# Designing a minibinder against glyoxalase domain-containing protein 5

The starting design is a 63-residue minibinder with an opening loop and two helices. It sits on a helix and the adjoining loops of its target, glyoxalase domain-containing protein 5 from the fish group Neopterygii.

Target sequence, possibly one domain of the protein: TMSLRTVGSHIMHFCGSYRQPLSCRLRSEGMRAVRLKSSSPVTVSHLDHLVLTVKSIPETCTFYSSVLGMKVITFKGGRKALVFGQQKLNLHQVGQEFEPKAWRPTSGSADLCLITLTPLTAVAAHLQASGVEIEEGPVERSGAVGPITSLYFRDPDNNLIEVSNYNRTTEDNKS

Starting design: GFKFTAEGMTREQMKMFLRLFKLYLRKNQQKLKEAKSEKEKKRYRKRIKDIRNYIRVLEKALQ

This is the structural model for those sequences.
């Protein structure tokens, strides 16, 4: 009987490396349309605070406390912040910003979205009764974890403020 | 516009907003008396009308 070893030896090295770098398919990442996985070992869990540069700290404090129910606090020997939930907005006076600071601290440059559990019809009535013009809304938008309904208005520096409810159909959003 | 309703409000929210709107009503009535131009007066009259409607809606819902 013919030893097929030589024939067997001529039969290919069936080596996974014949699937060569060129035949190495880029893995079709199971990319769902709405989600990509991070490749960094560093993770960020949430936003702690932002800084607003404002023309008048007293006027800003009055606006955000009366219109949006934020709490005014004082820290570091006189600095003001507006607290809501587990976040805050630190306030810098235009032209007297504290270091370290943004490269171009500019009043009126912010565009914020704030979530409330207060029904938007009540928010809208409150804005109107307070003399705050509603620039747009109610309108549907996309929030970070699902659809939202929004109202838009301006603060004293003409920052754009969006106040939103998550839609009822997003109960899976861990409301 | 929008149409104000009590839908989606808790009873406690309704009571809180009712108190607030009554305060706003008084404040805006005073502003109307102090207004100097007809344009300002029209603005406050409209706001007062709207606030009265909000109060009526909430009072009916709390009955």
């Amino acid at each position: 009987t013919m030893s097929l070893r030589t024939v067997g030896s001529h039969i290919m090295h069936f080596c996974g490396s014949y699937r060569q770098p060129l035949s190495c398919r880029l893995r079709s990442e199971g990319m769902r349309a709405v989600r990509l996985k991070s490749s960094s070992p560093v993770t960020v869990s949430h936003l702690d605070h932002l800084v607003l540069t404002v023309k008048s700290i007293p006027e800003t404090c009055t606006f955000y406390s009366s219109v949006l129910g934020m709490k005014v606090i004082t820290f570091k020997g006189g600095r003001k912040a507006l607290v809501f939930g587990q976040q805050k907005l630190n306030l810098h006076q235009v032209g007297q910003e504290f270091e370290p600071k943004a490269w171009r601290p500019t009043s009126g440059s912010a565009d914020l979205c704030l979530i409330t559990l207060t029904p938007l019809t009540a928010v809208a009535a409150h804005l109107q009764a307070s003399g705050v013009e509603i620039e747009e809304g109610p309108v549907e938008r996309s929030g970070a974890v699902g659809p939202i309904t929004s109202l838009y208005f301006r603060d004293p520096d003409n920052n754009l403020i969006e106040v939103s409810n998550y839609n009822r159909t997003t109960e899976d959003n861990k409301s | 516009g929008f149409k104000f309703t009590a839908e989606g409000m808790t009873r406690e929210q309704m009571k809180m907003f009712l108190r607030l709107f009554k305060l706003y009503l008084r404040k805006n009535q005073q502003k109307l008396k102090e207004a100097k131009s007809e344009k300002e007066k029209k603005r406050y009259r409209k706001r007062i009308k709207d606030i009265r409607n909000y109060i009526r809606v909430l009072e009916k819902a709390l009955q």

All structures and outcomes here reflect how a prediction model sees the interface, and none comes from an experiment.

From the binder's loop, F2 touches target A124, F4 covers T121, A122 and A125, and M9 meets P119 and A122. The binder's first helix sets F17, L20, F21 and Y24 around target H126, with Y24 hydrogen-bonding to target S130. From its second helix, R47 and I51 reach target A129, while Y54 rests on target A125 and hydrogen-bonds to Q128.

Every swap is in the binder, and residues numbered above 63 belong to the target.

## Trial 1

Problem: What does Y54F, in the second helix, do to the starting design?

Solution: Y54F is predicted to be beneficial and is carried forward. Removing the hydroxyl ends the hydrogen bond to target Q128, but the ring stays on A125 and now lies against Q128 too. An exposed hydrogen bond competes with water, so nonpolar contact may be worth more here.

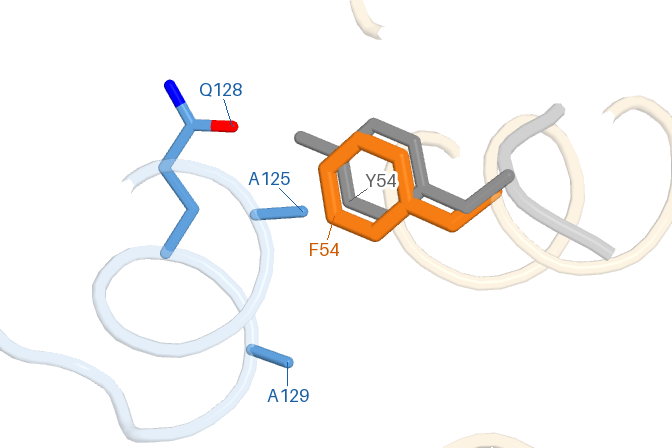
Y54F beside target A125, Q128 and A129, with the old side chain gray, the new one orange and target residues blue. These views use one predicted model apiece and draw its polar contacts as dashes; a bond that most other predictions lack is treated as absent in the text.

## Trial 2

Problem: How does the design fare with R26K in the first helix and A35S in the loop between the helices?

Solution: The pair is predicted to be neutral and is left out. Neither position holds a lasting contact with the target before or after, and lysine preserves arginine's positive charge.

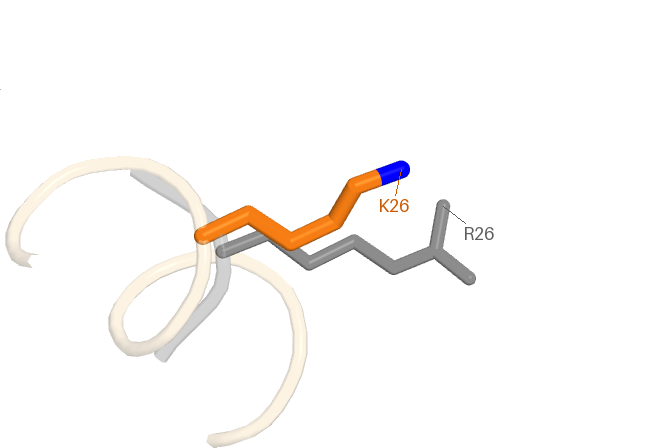
R26K, with no target residue near enough to draw.

## Trial 3

Problem: What happens with F4L in the opening loop?

Solution: F4L is expected to reduce affinity sharply and is rejected. The phenylalanine spans target T121, A122 and A125, whereas the leucine variant cannot be placed reliably on the target. These small target side chains probably leave a shallow surface that a broad ring covers better than a branched chain.

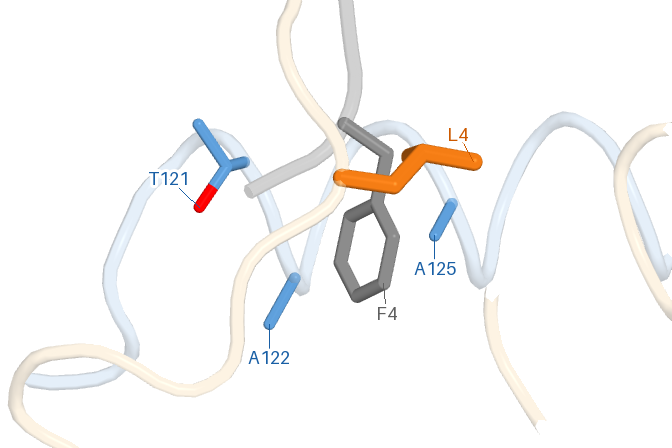
F4L beside target T121, A122 and A125.

## Trial 4

Problem: What follows from combining L20I, in the first helix, with A35S?

Solution: This variant is predicted to bind more tightly and becomes the best design so far. Isoleucine only grazes target H126, as leucine did, and S35 makes no lasting contact. Binder Y24, however, gains a hydrogen bond to H126. Isoleucine's earlier branch point may shift the nearby packing, but neither swap is tested alone, so the credit stays with the pair.

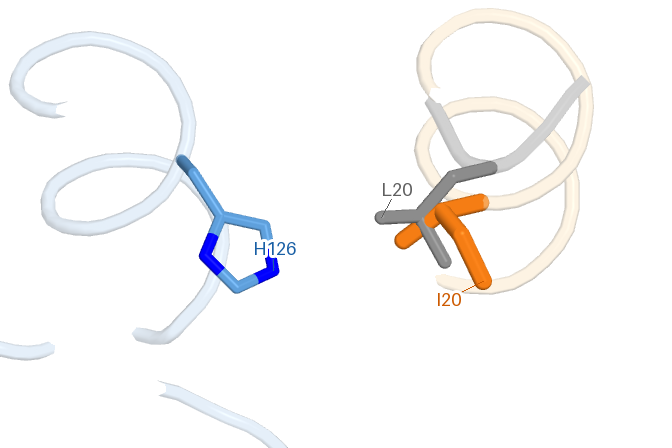
L20I beside target H126.

## Trial 5

Problem: Does E59K, a charge reversal in the second helix, change the outlook?

Solution: E59K is predicted to be neutral and is not kept. Neither side chain engages the target, which probably explains why charge matters little here. Binder Y24 loses its contact with target S130 at no evident cost.

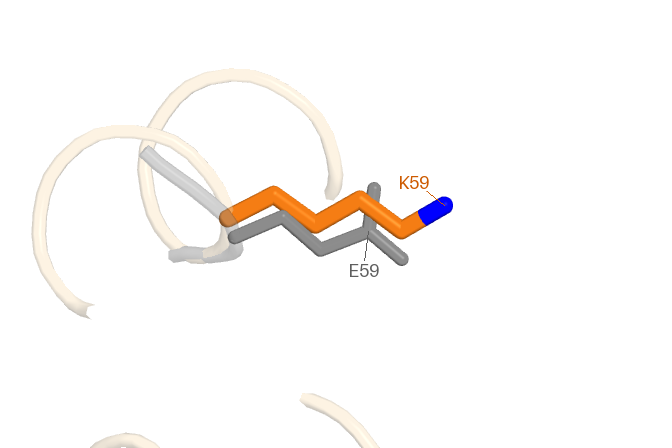
E59K, with no target residue near enough to draw.

## Trial 6

Problem: What does R26K do by itself?

Solution: Predicted affinity stays about level, so R26 remains. Both arginine and lysine stay clear of the target. Binder Y24 again slips off target S130, suggesting that this particular contact is dispensable.

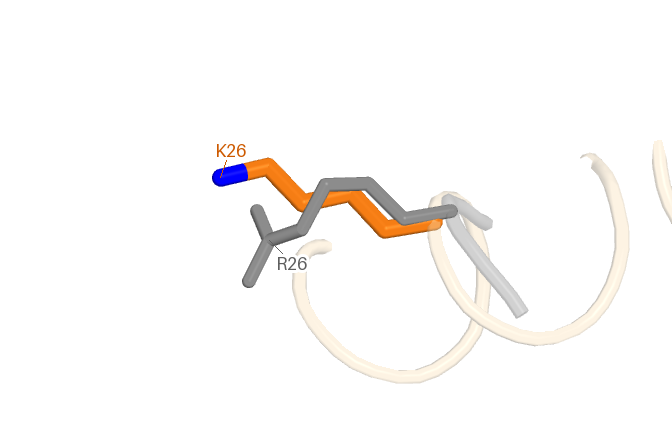
The R26K swap, shown without target residues because none is close enough.

## Trial 7

Problem: How does F54Y fare in the best design so far?

Solution: With F54Y the design is predicted to bind more weakly, so F54 stays. Tyrosine keeps target A125 and again hydrogen-bonds to Q128 instead of lying against it. Binder Y24 also moves its hydrogen bond from target H126 to S130. Phenylalanine is thus favored in two backgrounds, and an extra hydrogen bond at this position brings no predicted gain.

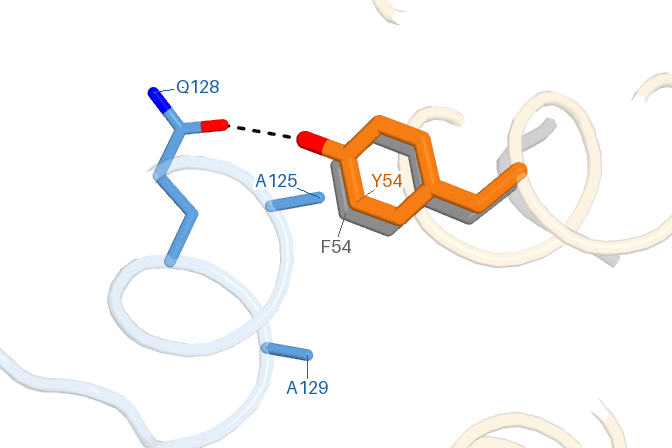
F54Y beside target A125, Q128 and A129.

## Trial 8

Problem: What is the effect of Q13A in the first helix together with R47H in the second?

Solution: The pair is predicted to be strongly deleterious and is discarded. Q13 brushed target T118 and P119, and R47 lay against A129 and G131, but neither shorter replacement keeps a lasting contact. The hydrogen bond from binder Y24 to target H126 also disappears. This trial alone cannot divide the loss between the swaps.

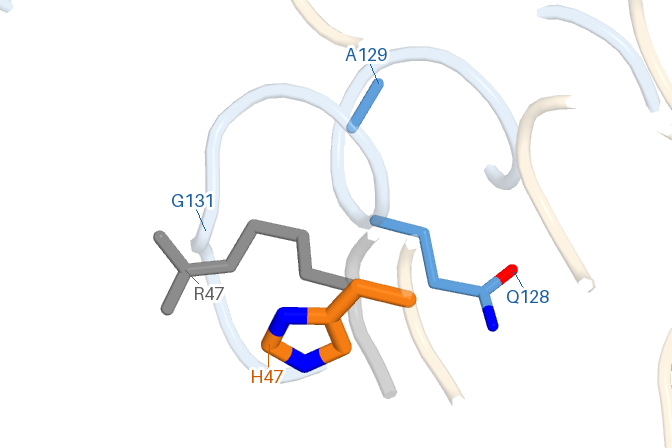
R47H beside target Q128, A129 and G131.

## Trial 9

Problem: What comes of F2Y, near the binder's N-terminus?

Solution: F2Y is predicted to be neutral and is not adopted. Tyrosine retains phenylalanine's contacts with target T121, A124 and P138 but loses L120. The site seems to tolerate a hydroxyl without rewarding it.

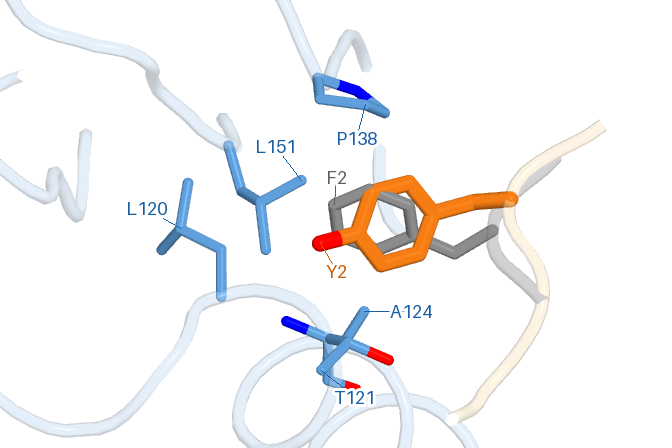
F2Y beside target L120, T121, A124, P138 and L151.

## Trial 10

Problem: What does R47H do when Q13 is left in place?

Solution: R47H alone is expected to reduce affinity greatly, and R47 is retained. Histidine gives up target A129 and G131 and merely skims Q128, while binder Y24 again loses its hydrogen bond to H126. The short ring probably cannot reach across the end of the target helix as arginine does. This swap could account for the loss in trial 8, leaving the effect of Q13A unknown.

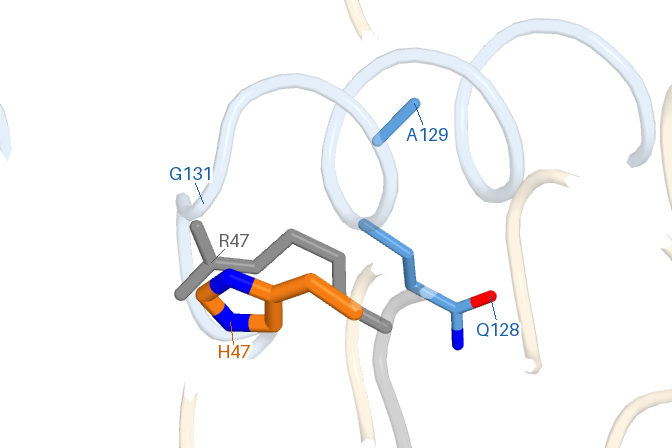
The single swap R47H beside target Q128, A129 and G131.

## Trial 11

Problem: How does the design respond to M9A in the opening loop?

Solution: The M9A variant is predicted to bind far more weakly and is dropped. Methionine rests on target A122, and with alanine no dependable binding arrangement emerges. The long, flexible, nonpolar side chain probably fills space between the binder's loop and the target that a methyl group leaves empty.

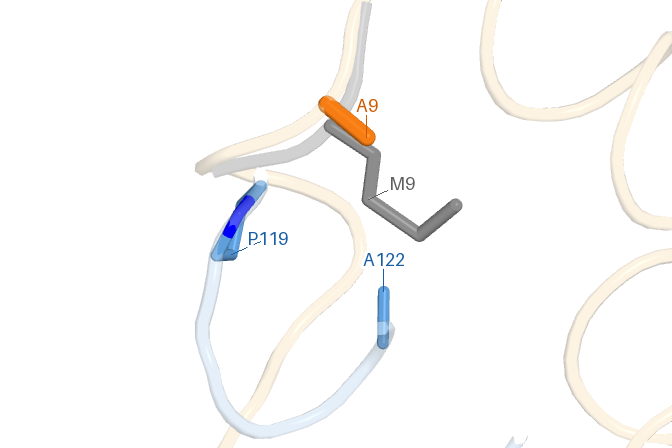
The M9A variant overlaid on the earlier design's pose, beside target P119 and A122.

## Trial 12

Problem: What results from F21M and Y24N, both in the first helix?

Solution: Together they are predicted to be severely deleterious, and neither is kept. F21 covered target A125, H126 and A129, while Y24 touched H126, A129 and S130 and hydrogen-bonded to H126. The variant's position on the target is uncertain. Losing two neighboring rings plausibly strips away much of the central contact surface, though their separate roles are unresolved.

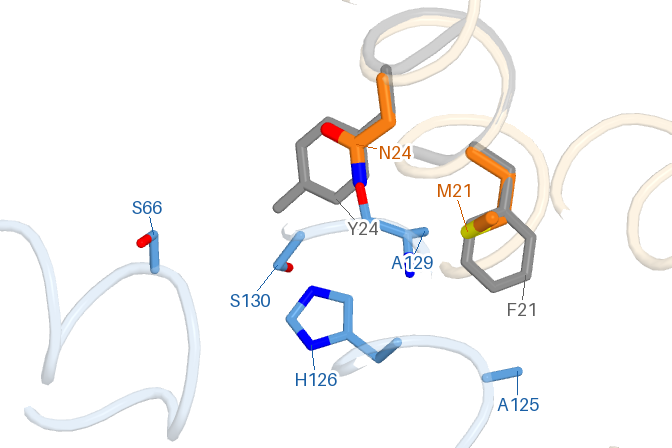
The Y24N and F21M variant overlaid on the earlier design's pose, beside target S66, A125, H126, A129 and S130.

## Trial 13

Problem: What happens when F2L in the opening loop is paired with K27Q in the first helix?

Solution: The pair is expected to enhance affinity, and both swaps join the best design so far. Leucine keeps target L120, T121 and P138 and lets go of A124. Position 27 loses a positive charge but has no lasting target contact in either form. Leucine may fit this mostly nonpolar patch more comfortably, yet the contacts do not explain the gain, and either swap could be responsible.

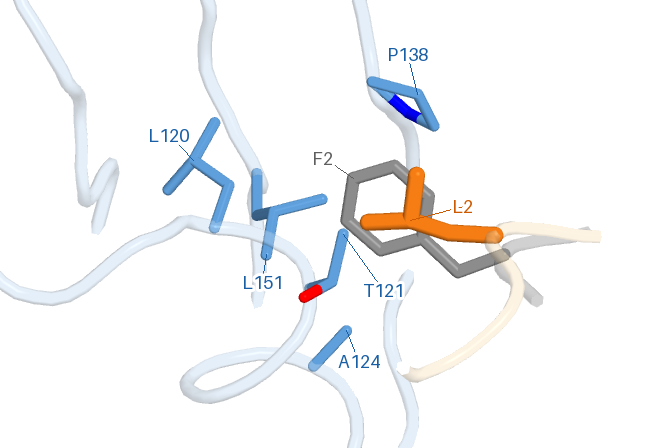
F2L beside target L120, T121, A124, P138 and L151.

## Trial 14

Problem: How do F4T in the opening loop and F21L in the first helix fare together?

Solution: The variant is predicted to bind much more weakly and is set aside. The two phenylalanines covered the target helix from T121 to A129, sharing A125, and without them no convincing complex is modelled. Threonine, like leucine in trial 3, may be too small at position 4. That could suffice, so the cost of F21L is unknown.

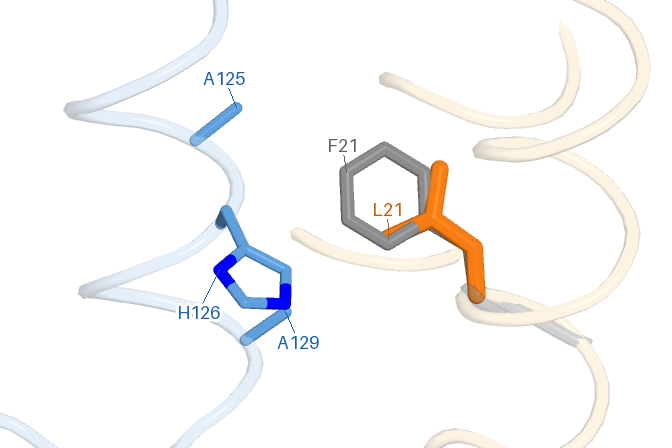
F21L, with the variant overlaid on the earlier design's pose, beside target A125, H126 and A129.

## Trial 15

Problem: What do E7Q in the opening loop and R47K in the second helix do?

Solution: They are predicted to be deleterious and are not carried forward. Position 7 grazes target P119 either way. Where arginine lay against target A129 and G131, lysine only brushes them and Q128, and binder F54 loses its contact with Q128. Lysine keeps the charge, so arginine's reach and flat guanidinium group may be what matters, although E7Q could contribute to the loss.

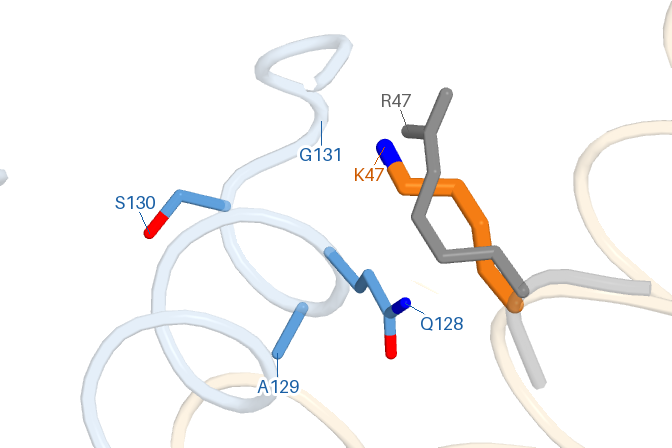
R47K beside target Q128, A129, S130 and G131.

## Trial 16

Problem: What is the outcome of Y24N with N28L, one turn apart in the first helix?

Solution: The pair is expected to reduce affinity heavily and is rejected. Y24 supplied the hydrogen bond to target H126 and contacts with H126, A129 and S130, while N28 only skimmed A129. The variant has no trustworthy placement. Asparagine can hydrogen-bond but probably lacks tyrosine's reach and surface. Both variants containing Y24N fare badly, though neither isolates it.

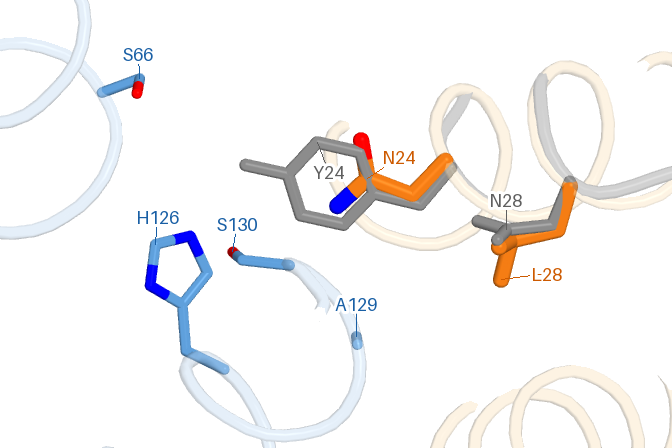
The Y24N and N28L variant overlaid on the earlier design's pose, beside target S66, H126, A129 and S130.

## The resulting design

The best design overall comes from trial 13 and carries F2L, L20I, K27Q, A35S and Y54F. It is predicted to bind far more tightly than the starting design, and its interface is modelled with confidence.

Final design: GLKFTAEGMTREQMKMFLRIFKLYLRQNQQKLKESKSEKEKKRYRKRIKDIRNFIRVLEKALQ

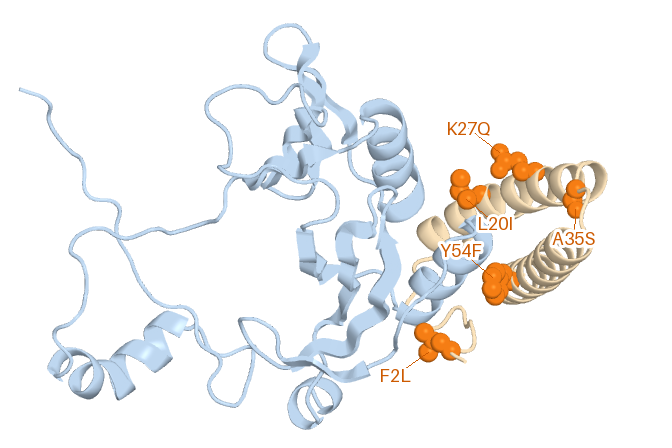
The whole final complex, with the target pale blue, the binder pale orange and side chains that differ from the start as orange spheres.

## What this target wants from a binder

The predictions favor large, mostly nonpolar side chains covering the target helix, especially its small residues A122, A125 and A129. In the binder's loop, they favor a ring at position 4 and a long side chain such as methionine at 9. Position 2, beside target T121 and P138, accepts leucine or an aromatic residue, and the backbone of binder T5 hydrogen-bonds to T121.

In the binder's helices, F17, F21 and Y24 surround target H126, with Y24 adding a hydrogen bond, and I51 meets A129. F17 and I51 are never varied, and F21 and Y24 change only alongside other swaps, so their individual needs are less certain. The predictions prefer arginine at 47, against target A129 and G131, and phenylalanine over tyrosine at 54, against A125 and Q128.

They argue against shrinking F4, M9 or R47, replacing the central rings with smaller side chains, or restoring the hydroxyl at 54. The swaps tried at binder positions 26 and 59, away from the target, make little predicted difference.